# Shaping a nanobody against S-adenosylmethionine decarboxylase

The surface this nanobody covers is mostly helical, with acidic side chains lying among hydrophobic ones. It belongs to a bacterial S-adenosylmethionine decarboxylase proenzyme.

Target sequence: MAEDVQHKHLIVRAEVSEPPKDKLDTKIWMMELIENIGMKLLKGPYAEYVTKEGNKGVTCVAIIETSHLAMHVWDEVDPALLQLDVYTCGPLDPQLVFSAMQVWKPVKIEWKFLDREYNLKQLDANPFPSPGGP

Starting nanobody: EVQLQESGGGLVQAGGSLRLSCAASGRTSSSLGMGWFRQAPGKEREFVAEIKWFIGTTYYADSVKGRFTISRDNAKNTVYLQMNSLKPEDTAVYYCAARDVETGEYDYWGQGTQVTVSS

Predicted structure:
Amino acid sequence: MAEDVQHKHLIVRAEVSEPPKDKLDTKIWMMELIENIGMKLLKGPYAEYVTKEGNKGVTCVAIIETSHLAMHVWDEVDPALLQLDVYTCGPLDPQLVFSAMQVWKPVKIEWKFLDREYNLKQLDANPFPSPGGP
Amino acid sequence: EVQLQESGGGLVQAGGSLRLSCAASGRTSSSLGMGWFRQAPGKEREFVAEIKWFIGTTYYADSVKGRFTISRDNAKNTVYLQMNSLKPEDTAVYYCAARDVETGEYDYWGQGTQVTVSS
Repeated sequence: MAEDVQHKHLIVRAEVSEPPKDKLDTKIWMMELIENIGMKLLKGPYAEYVTKEGNKGVTCVAIIETSHLAMHVWDEVDPALLQLDVYTCGPLDPQLVFSAMQVWKPVKIEWKFLDREYNLKQLDANPFPSPGGP
Repeated sequence: EVQLQESGGGLVQAGGSLRLSCAASGRTSSSLGMGWFRQAPGKEREFVAEIKWFIGTTYYADSVKGRFTISRDNAKNTVYLQMNSLKPEDTAVYYCAARDVETGEYDYWGQGTQVTVSS
């Protein structure tokens, strides 16, 4: 029998030393990530580079069957801030996402992994839930 | 546009090895990945291997799995095909190809390099 629909969501905050900046490179990377996690691209990815001082960086989003990915980068600081949402309607292995992010040379990765079917259940996280942090 | 130049073909005895190279020039960052195809006389061109550009995921035709390895050197904009345990059936013209990001198809092709495997 086919596997049941799942509702997995990985939320990532990373600090990266070699952030993406080029819109086309970012779209290609996101397409490769979508394929690697076993999802089907429906629309996009769509990317823009924001040029406003204090808010510069690439933004990229994609519609997948039947969820989404979104990435936002703030590259005026070093290491750059990278925010990534990966929401899937099937199984998701967070390690595939972290491996894909290695091209950006992360120096810090914080994340939460949720099962969103009921009660927004946290399956895992790093750092594990603690009150600290900025 | 993307321009592709293969090298490394030649004559080799069965059981031997060759390493093909494909140097890309132009807008390589606009490609979804690069790969190798081959065409033997009288046959249709067939897929051999592909490597994705950023994440580096590789794909192989069943006929070459375990014998061929595709790799890349991003600093040189070059993709390699290491061919080991060569068989006479591997004799073909080998083509480097690149995918276009807008179409998702292999739209860019090199001129090909001959590989001949003698028994």

All structures and binding changes here come from computation, not from laboratory measurement. Residues are numbered sequentially along each chain, not by an antibody scheme.

Initially, the binder's CDR2 loop surrounds target Glu32, which hydrogen-bonds to the backbone of Trp53, Phe54 and Ile55. In that loop, Lys52 forms a salt bridge with target Glu35, and Thr57 hydrogen-bonds to target Asn36. Leu32 in CDR1 and Val101 in CDR3 rest against target Ile28 and Met31.

Each candidate is built from and compared with the reference, the best design so far.

## S29N and I55G

Is complex formation favoured or disfavoured by S29N with I55G? Strongly disfavoured, in the prediction. Binder Ser29 only grazes the target, whereas Ile55 lies against target Glu32, Leu33 and Ala100. Glycine removes that side chain, a plausible cause, but the candidate has no reliable pose to confirm it.

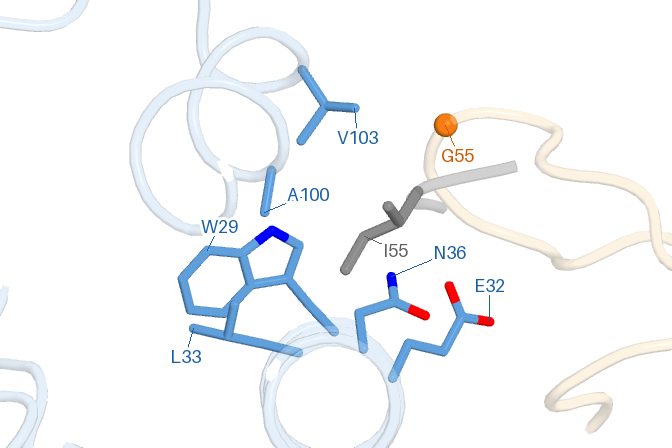
I55G, with the old side chain in gray, the new residue in orange and target residues, including Glu32, Leu33 and Ala100, in blue. Only one of the repeated predictions is pictured each time, with dashes for its possible hydrogen bonds; the text goes by what most predictions agree on, which may be fewer bonds.

## F54Y and I55T

Would a candidate with F54Y and I55T bind better or worse? Worse; predicted binding drops. Binder Phe54 normally contacts target Asp25, Ile28, Trp29 and Glu32. Both substitutions bring hydroxyls to a partly hydrophobic patch, where burying them may be costly, though the new contacts are uncertain.

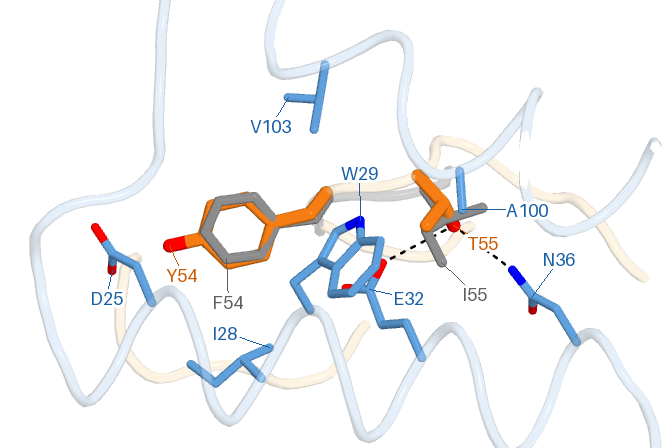
F54Y and I55T near target Ile28, Trp29, Glu32 and Ala100.

## S31G and I55Y

Does the nanobody bind better with S31G and I55Y? No, it is predicted to bind far worse. No dependable arrangement emerges. Tyrosine may be too bulky for the space binder Ile55 fills, while replacing Ser31, which brushes target Ile28, could loosen CDR1.

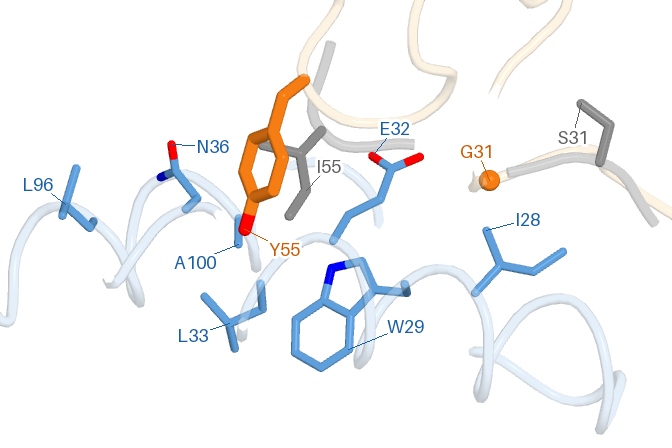
I55Y and S31G with target Ile28, Glu32, Leu33 and Ala100.

## S31D and G56N

If S31D and G56N were made, would binding suffer? Yes, it is expected to. Binder Ser31 scarcely reaches target Ile28, Gly56 has no stable contact, and the new pose is uncertain, so contacts do not explain the loss.

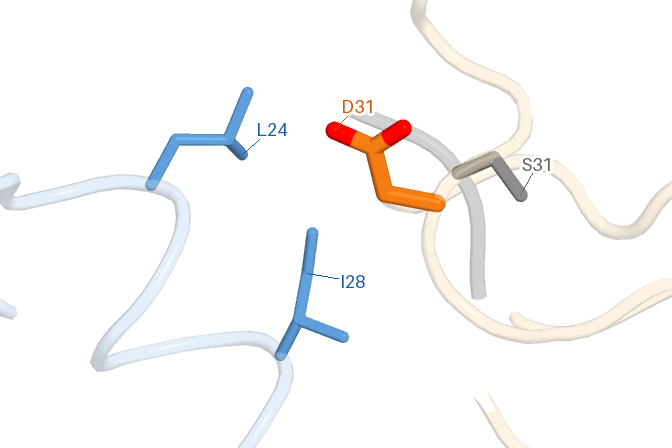
S31D beside target Leu24 and Ile28.

## S29Y and S31N

Do S29Y and S31N do anything to binding? Yes, they weaken it in the model. Both CDR1 serines skim target Ile28, with Ser29 also near target Leu24 and Asp25. Larger residues might crowd this edge, but there is no trustworthy pose to check.

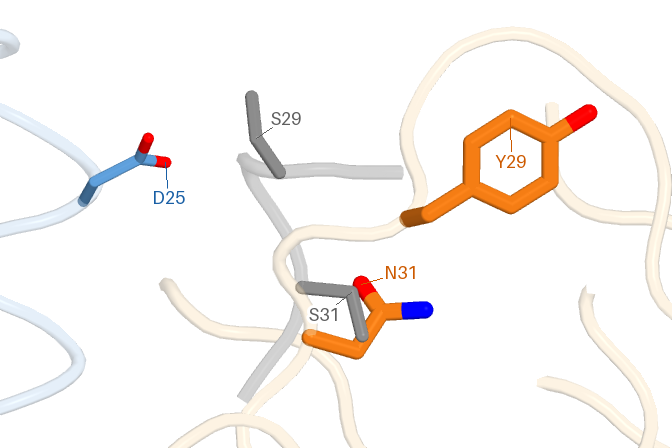
S31N and S29Y with target Asp25.

## F54K and I55Y

Do F54K and I55Y favour or disfavour the complex? They heavily disfavour it, by computation. The candidate cannot be placed reliably. Lysine trades the ring lying against target Ile28 and Trp29 for a flexible, charged chain, and tyrosine may again fit poorly next door.

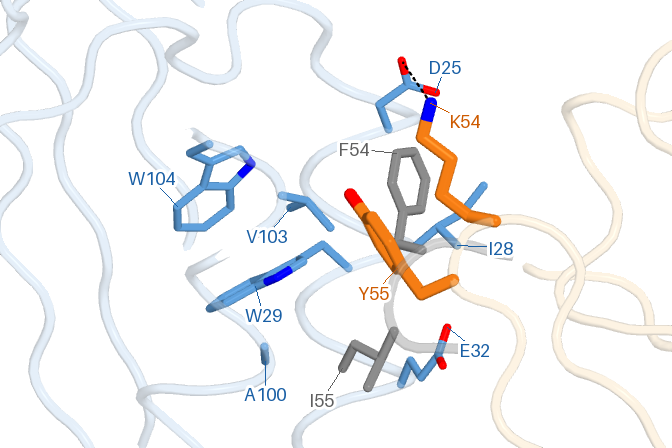
I55Y and F54K with target Asp25, Ile28, Trp29 and Ala100.

## K52H and I55Y

Should someone ordering the K52H and I55Y candidate expect better or worse binding? Worse, according to the prediction. Histidine is shorter than lysine and mostly neutral, so it probably gives up the salt bridge to target Glu35. With the pose unresolved and binder Ile55 also replaced, neither substitution can take the blame alone.

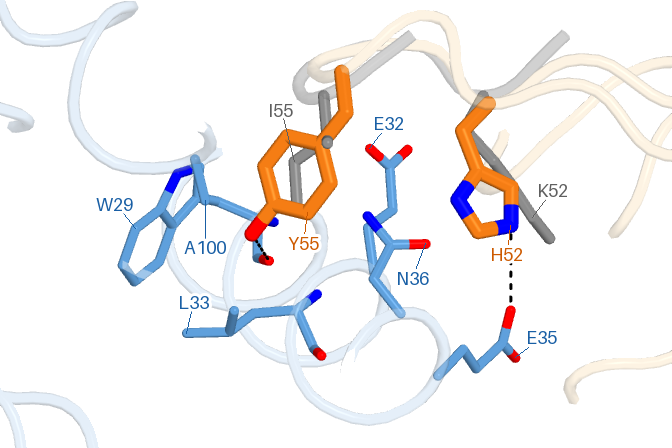
I55Y and K52H near target Glu32, Leu33 and Glu35.

## S30I and F54Y

Is binding better with S30I and F54Y? No, it is predicted to be about the same. Binder Ile30 loses serine's faint contacts with target Leu24 and Ile28. Tyr54 keeps the backbone bond to target Glu32 and lies against Asp25, Trp29 and now Val103, leaving Ile28. Tyrosine therefore seems tolerable, which points to I55T in the earlier pairing.

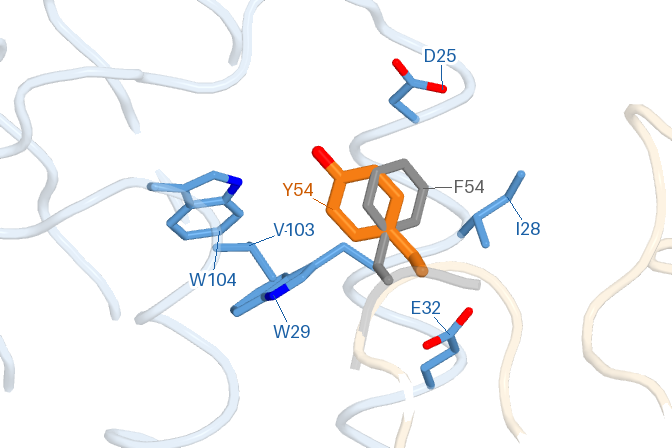
F54Y among target Asp25, Trp29, Glu32 and Val103.

## W53I and I55E

Would binding suffer with W53I and I55E? Yes, modelled binding falls sharply. Both original residues bond through their backbones to target Glu32. Glutamate would put a negative charge beside that acid and the target's nonpolar Leu33 and Ala100, a likely mismatch, although no credible pose shows it.

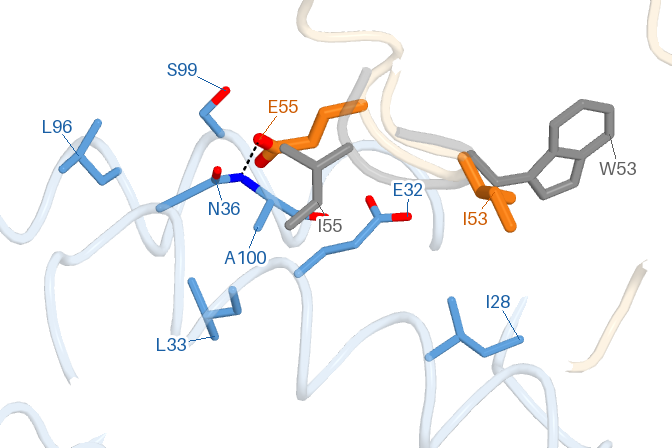
I55E and W53I with target Ile28, Glu32, Leu33 and Ala100.

## S30D and G56K

Do S30D and G56K affect binding at all? Not really; the pair is computed to be neutral. Binder Ser30 only brushes target Leu24 and Ile28, and neither Asp30 nor Lys56 makes a lasting contact. Both charges can probably remain in solvent.

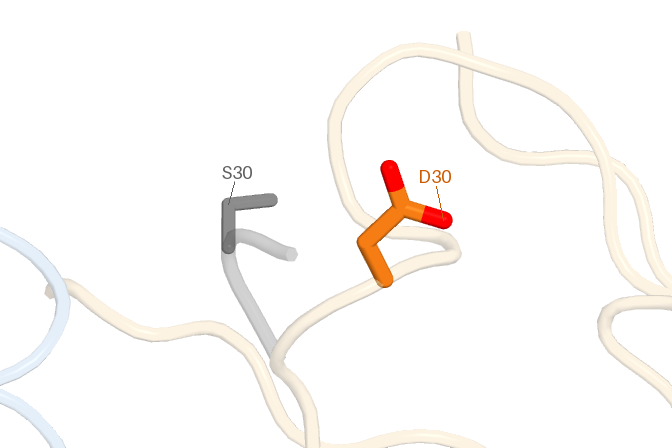
S30D, with the old binder laid onto the new pose and no target residue close enough to draw.

## F54Y and I55G

Is the complex favoured or disfavoured by F54Y with I55G? Greatly disfavoured, the model predicts. This candidate differs from the F54Y and I55T one only at binder position 55, and it fares worse. Its pose is uncertain, but the comparison suggests that a side chain facing target Leu33 and Ala100 matters.

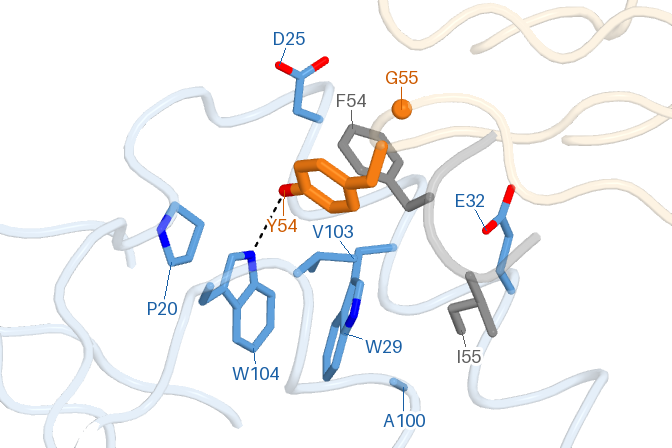
F54Y and I55G near target Trp29, Glu32, Ala100 and Val103.

## K52T and Y59H

Does a candidate carrying K52T and Y59H bind better or worse? Better; predicted binding improves, and it replaces the starting design as the reference. Binder Thr52 gives up the salt bridge to target Glu35 and hydrogen-bonds to Glu32, while His59 loses tyrosine's slight contact with target Glu35. The new bond may explain the gain, though neither substitution is tested alone.

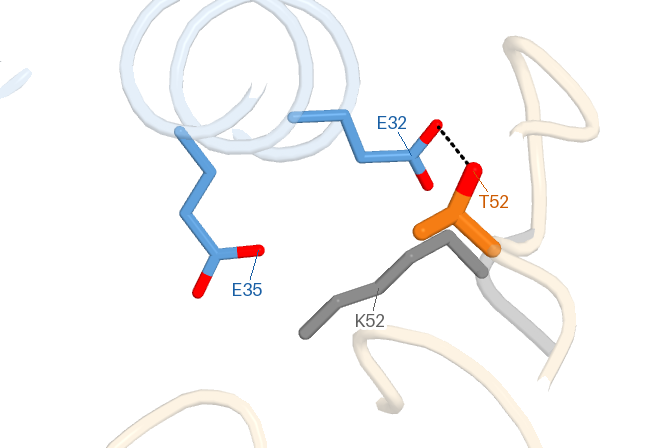
K52T beside target Glu32 and Glu35.

## S30V and T52Y

Does binding improve with S30V and T52Y? No, it is predicted to worsen. Binder Val30 merely grazes target Leu24. Tyr52 leans on target Glu32 and Glu35 without threonine's hydrogen bond. Binder Gly56 and Thr57 gain bonds to target Glu32, but Trp53 loses its own and Val101 leaves target Met31, suggesting that the ring shifts the interface.

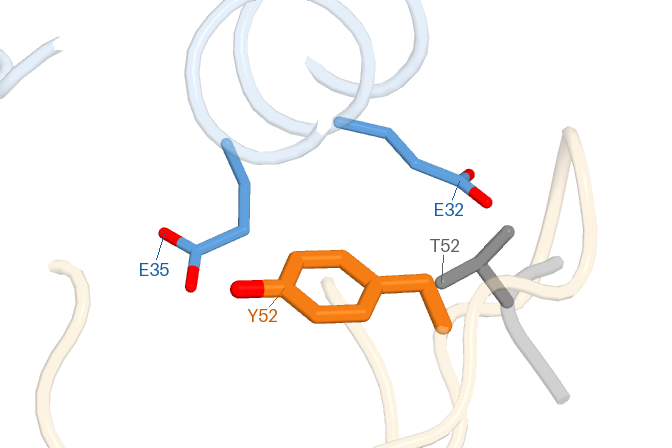
T52Y with target Glu32 and Glu35.

## T52E and I55V

If T52E and I55V were made, would binding suffer? Yes, severely, in the prediction. No reliable pose results. Glutamate in place of the hydrogen-bonding threonine may repel target Glu32 and Glu35. Valine also shortens a side chain that, in the reference, reaches target Trp29, Leu33 and Ala100.

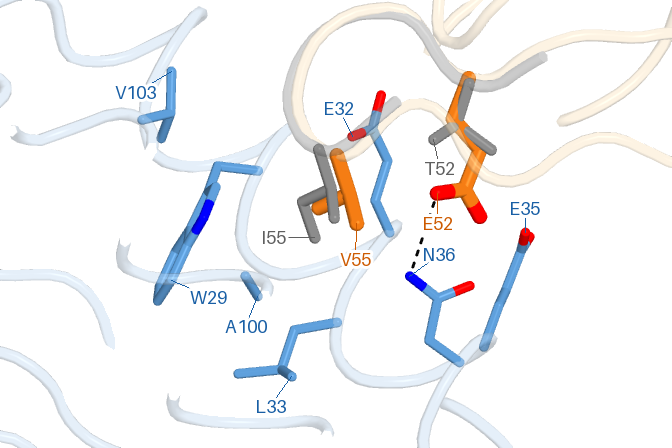
I55V and T52E with target Trp29, Glu32, Glu35 and Ala100.

## S30Y and T52Q

Do S30Y and T52Q change binding? Yes, they strengthen modelled binding, and both join the reference. Binder Tyr30 rests on target Leu24, whereas serine only brushed Ile28. Gln52 hydrogen-bonds to the backbone of target Glu32 and to Asn36, plausibly because its longer, neutral side chain can span them. Either substitution could outweigh the contact lost between binder Phe54 and target Trp29.

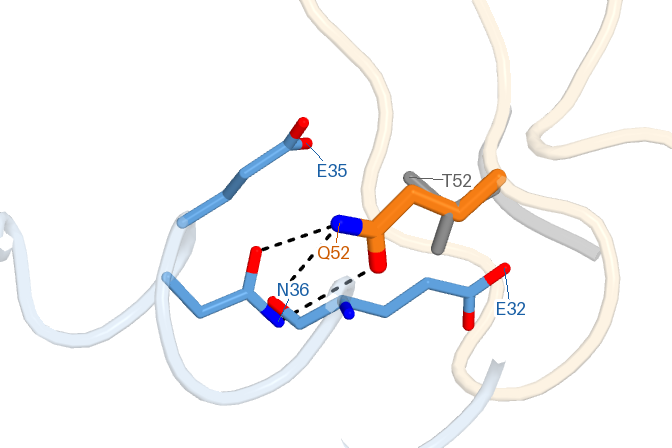
T52Q with target Glu32, Glu35 and Asn36.

## Y30V and Q52H

Do Y30V and Q52H favour or disfavour complex formation? They are predicted to disfavour it. Binder Val30 still contacts target Leu24. His52 exchanges glutamine's hydrogen bonds for one to target Glu35, and binder Leu32 loses target Ile28. The rigid ring may be unable to reproduce the amide's geometry, though valine could also contribute.

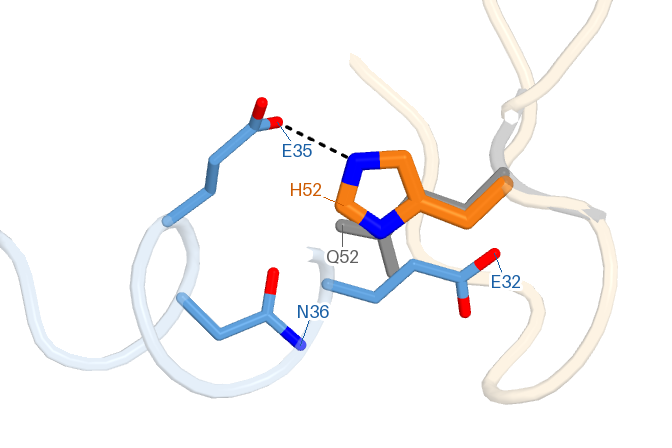
Q52H beside target Glu32, Glu35 and Asn36.

## V101I and G104R

Does the nanobody bind better with V101I and G104R? Yes, computed binding improves, and both are kept. In the reference, binder Val101 contacts target Ile28; the larger Ile101 reaches Met31 too. Arg104 also lies against target Met31, where glycine made no steady contact, and binder Phe54 regains target Trp29. Together the CDR3 substitutions probably cover more hydrophobic surface.

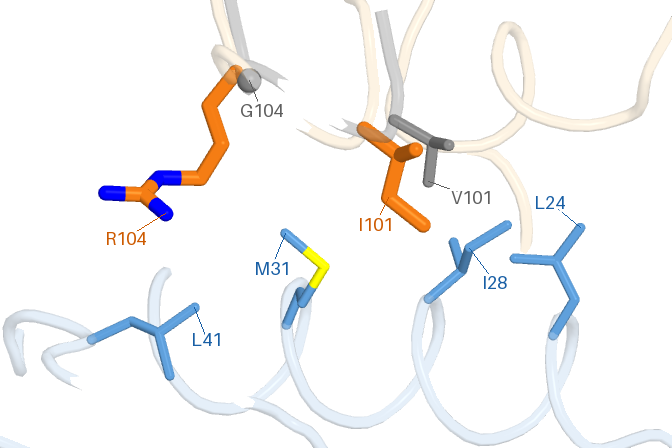
V101I and G104R with target Leu24, Ile28, Met31 and Leu41.

## What this target wants

The best design overall carries S30Y, K52Q, Y59H, V101I and G104R. It is predicted to bind far better than the start, with a confidently modelled interface.

Final sequence: EVQLQESGGGLVQAGGSLRLSCAASGRTSYSLGMGWFRQAPGKEREFVAEIQWFIGTTHYADSVKGRFTISRDNAKNTVYLQMNSLKPEDTAVYYCAARDIETREYDYWGQGTQVTVSS

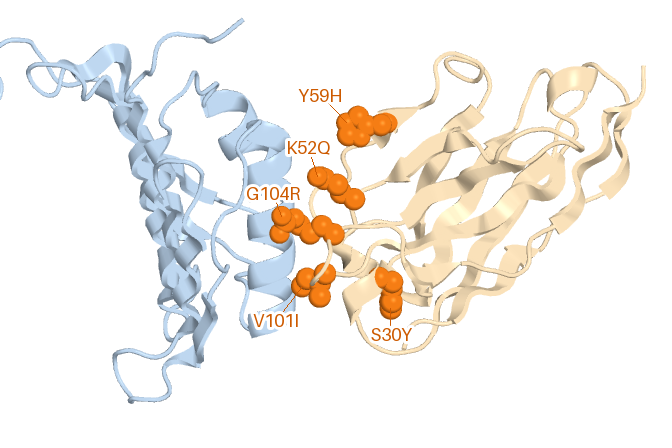
The whole final complex, with the target in pale blue, the binder in pale orange and side chains that differ from the start as orange spheres.

The predictions favour a CDR2 backbone that grips target Glu32 through binder positions 53 to 55. Position 54 suits an aromatic ring against target Asp25 and Trp29, and position 55 suits isoleucine against target Trp29, Leu33 and Ala100. Every candidate replacing Ile55 fares worse, although each also carries another substitution.

At binder position 52, they favour a neutral, non-aromatic hydrogen-bonding residue, with glutamine in the best design. Binder Thr57 bonds to target Asn36, and binder Arg99 forms a salt bridge with target Glu35. Around target Ile28 and Met31, they favour ample aliphatic surface, supplied by binder Leu32, Ile101 and probably the stem of Arg104.

Binder position 30 appears more forgiving, while every candidate altering Ser31 loses ground for unclear reasons. With the caution that all substitutions come in pairs, the predictions argue against rings or an acid at 52, lysine at 54, and shrinking, enlarging or charging the side chain at 55.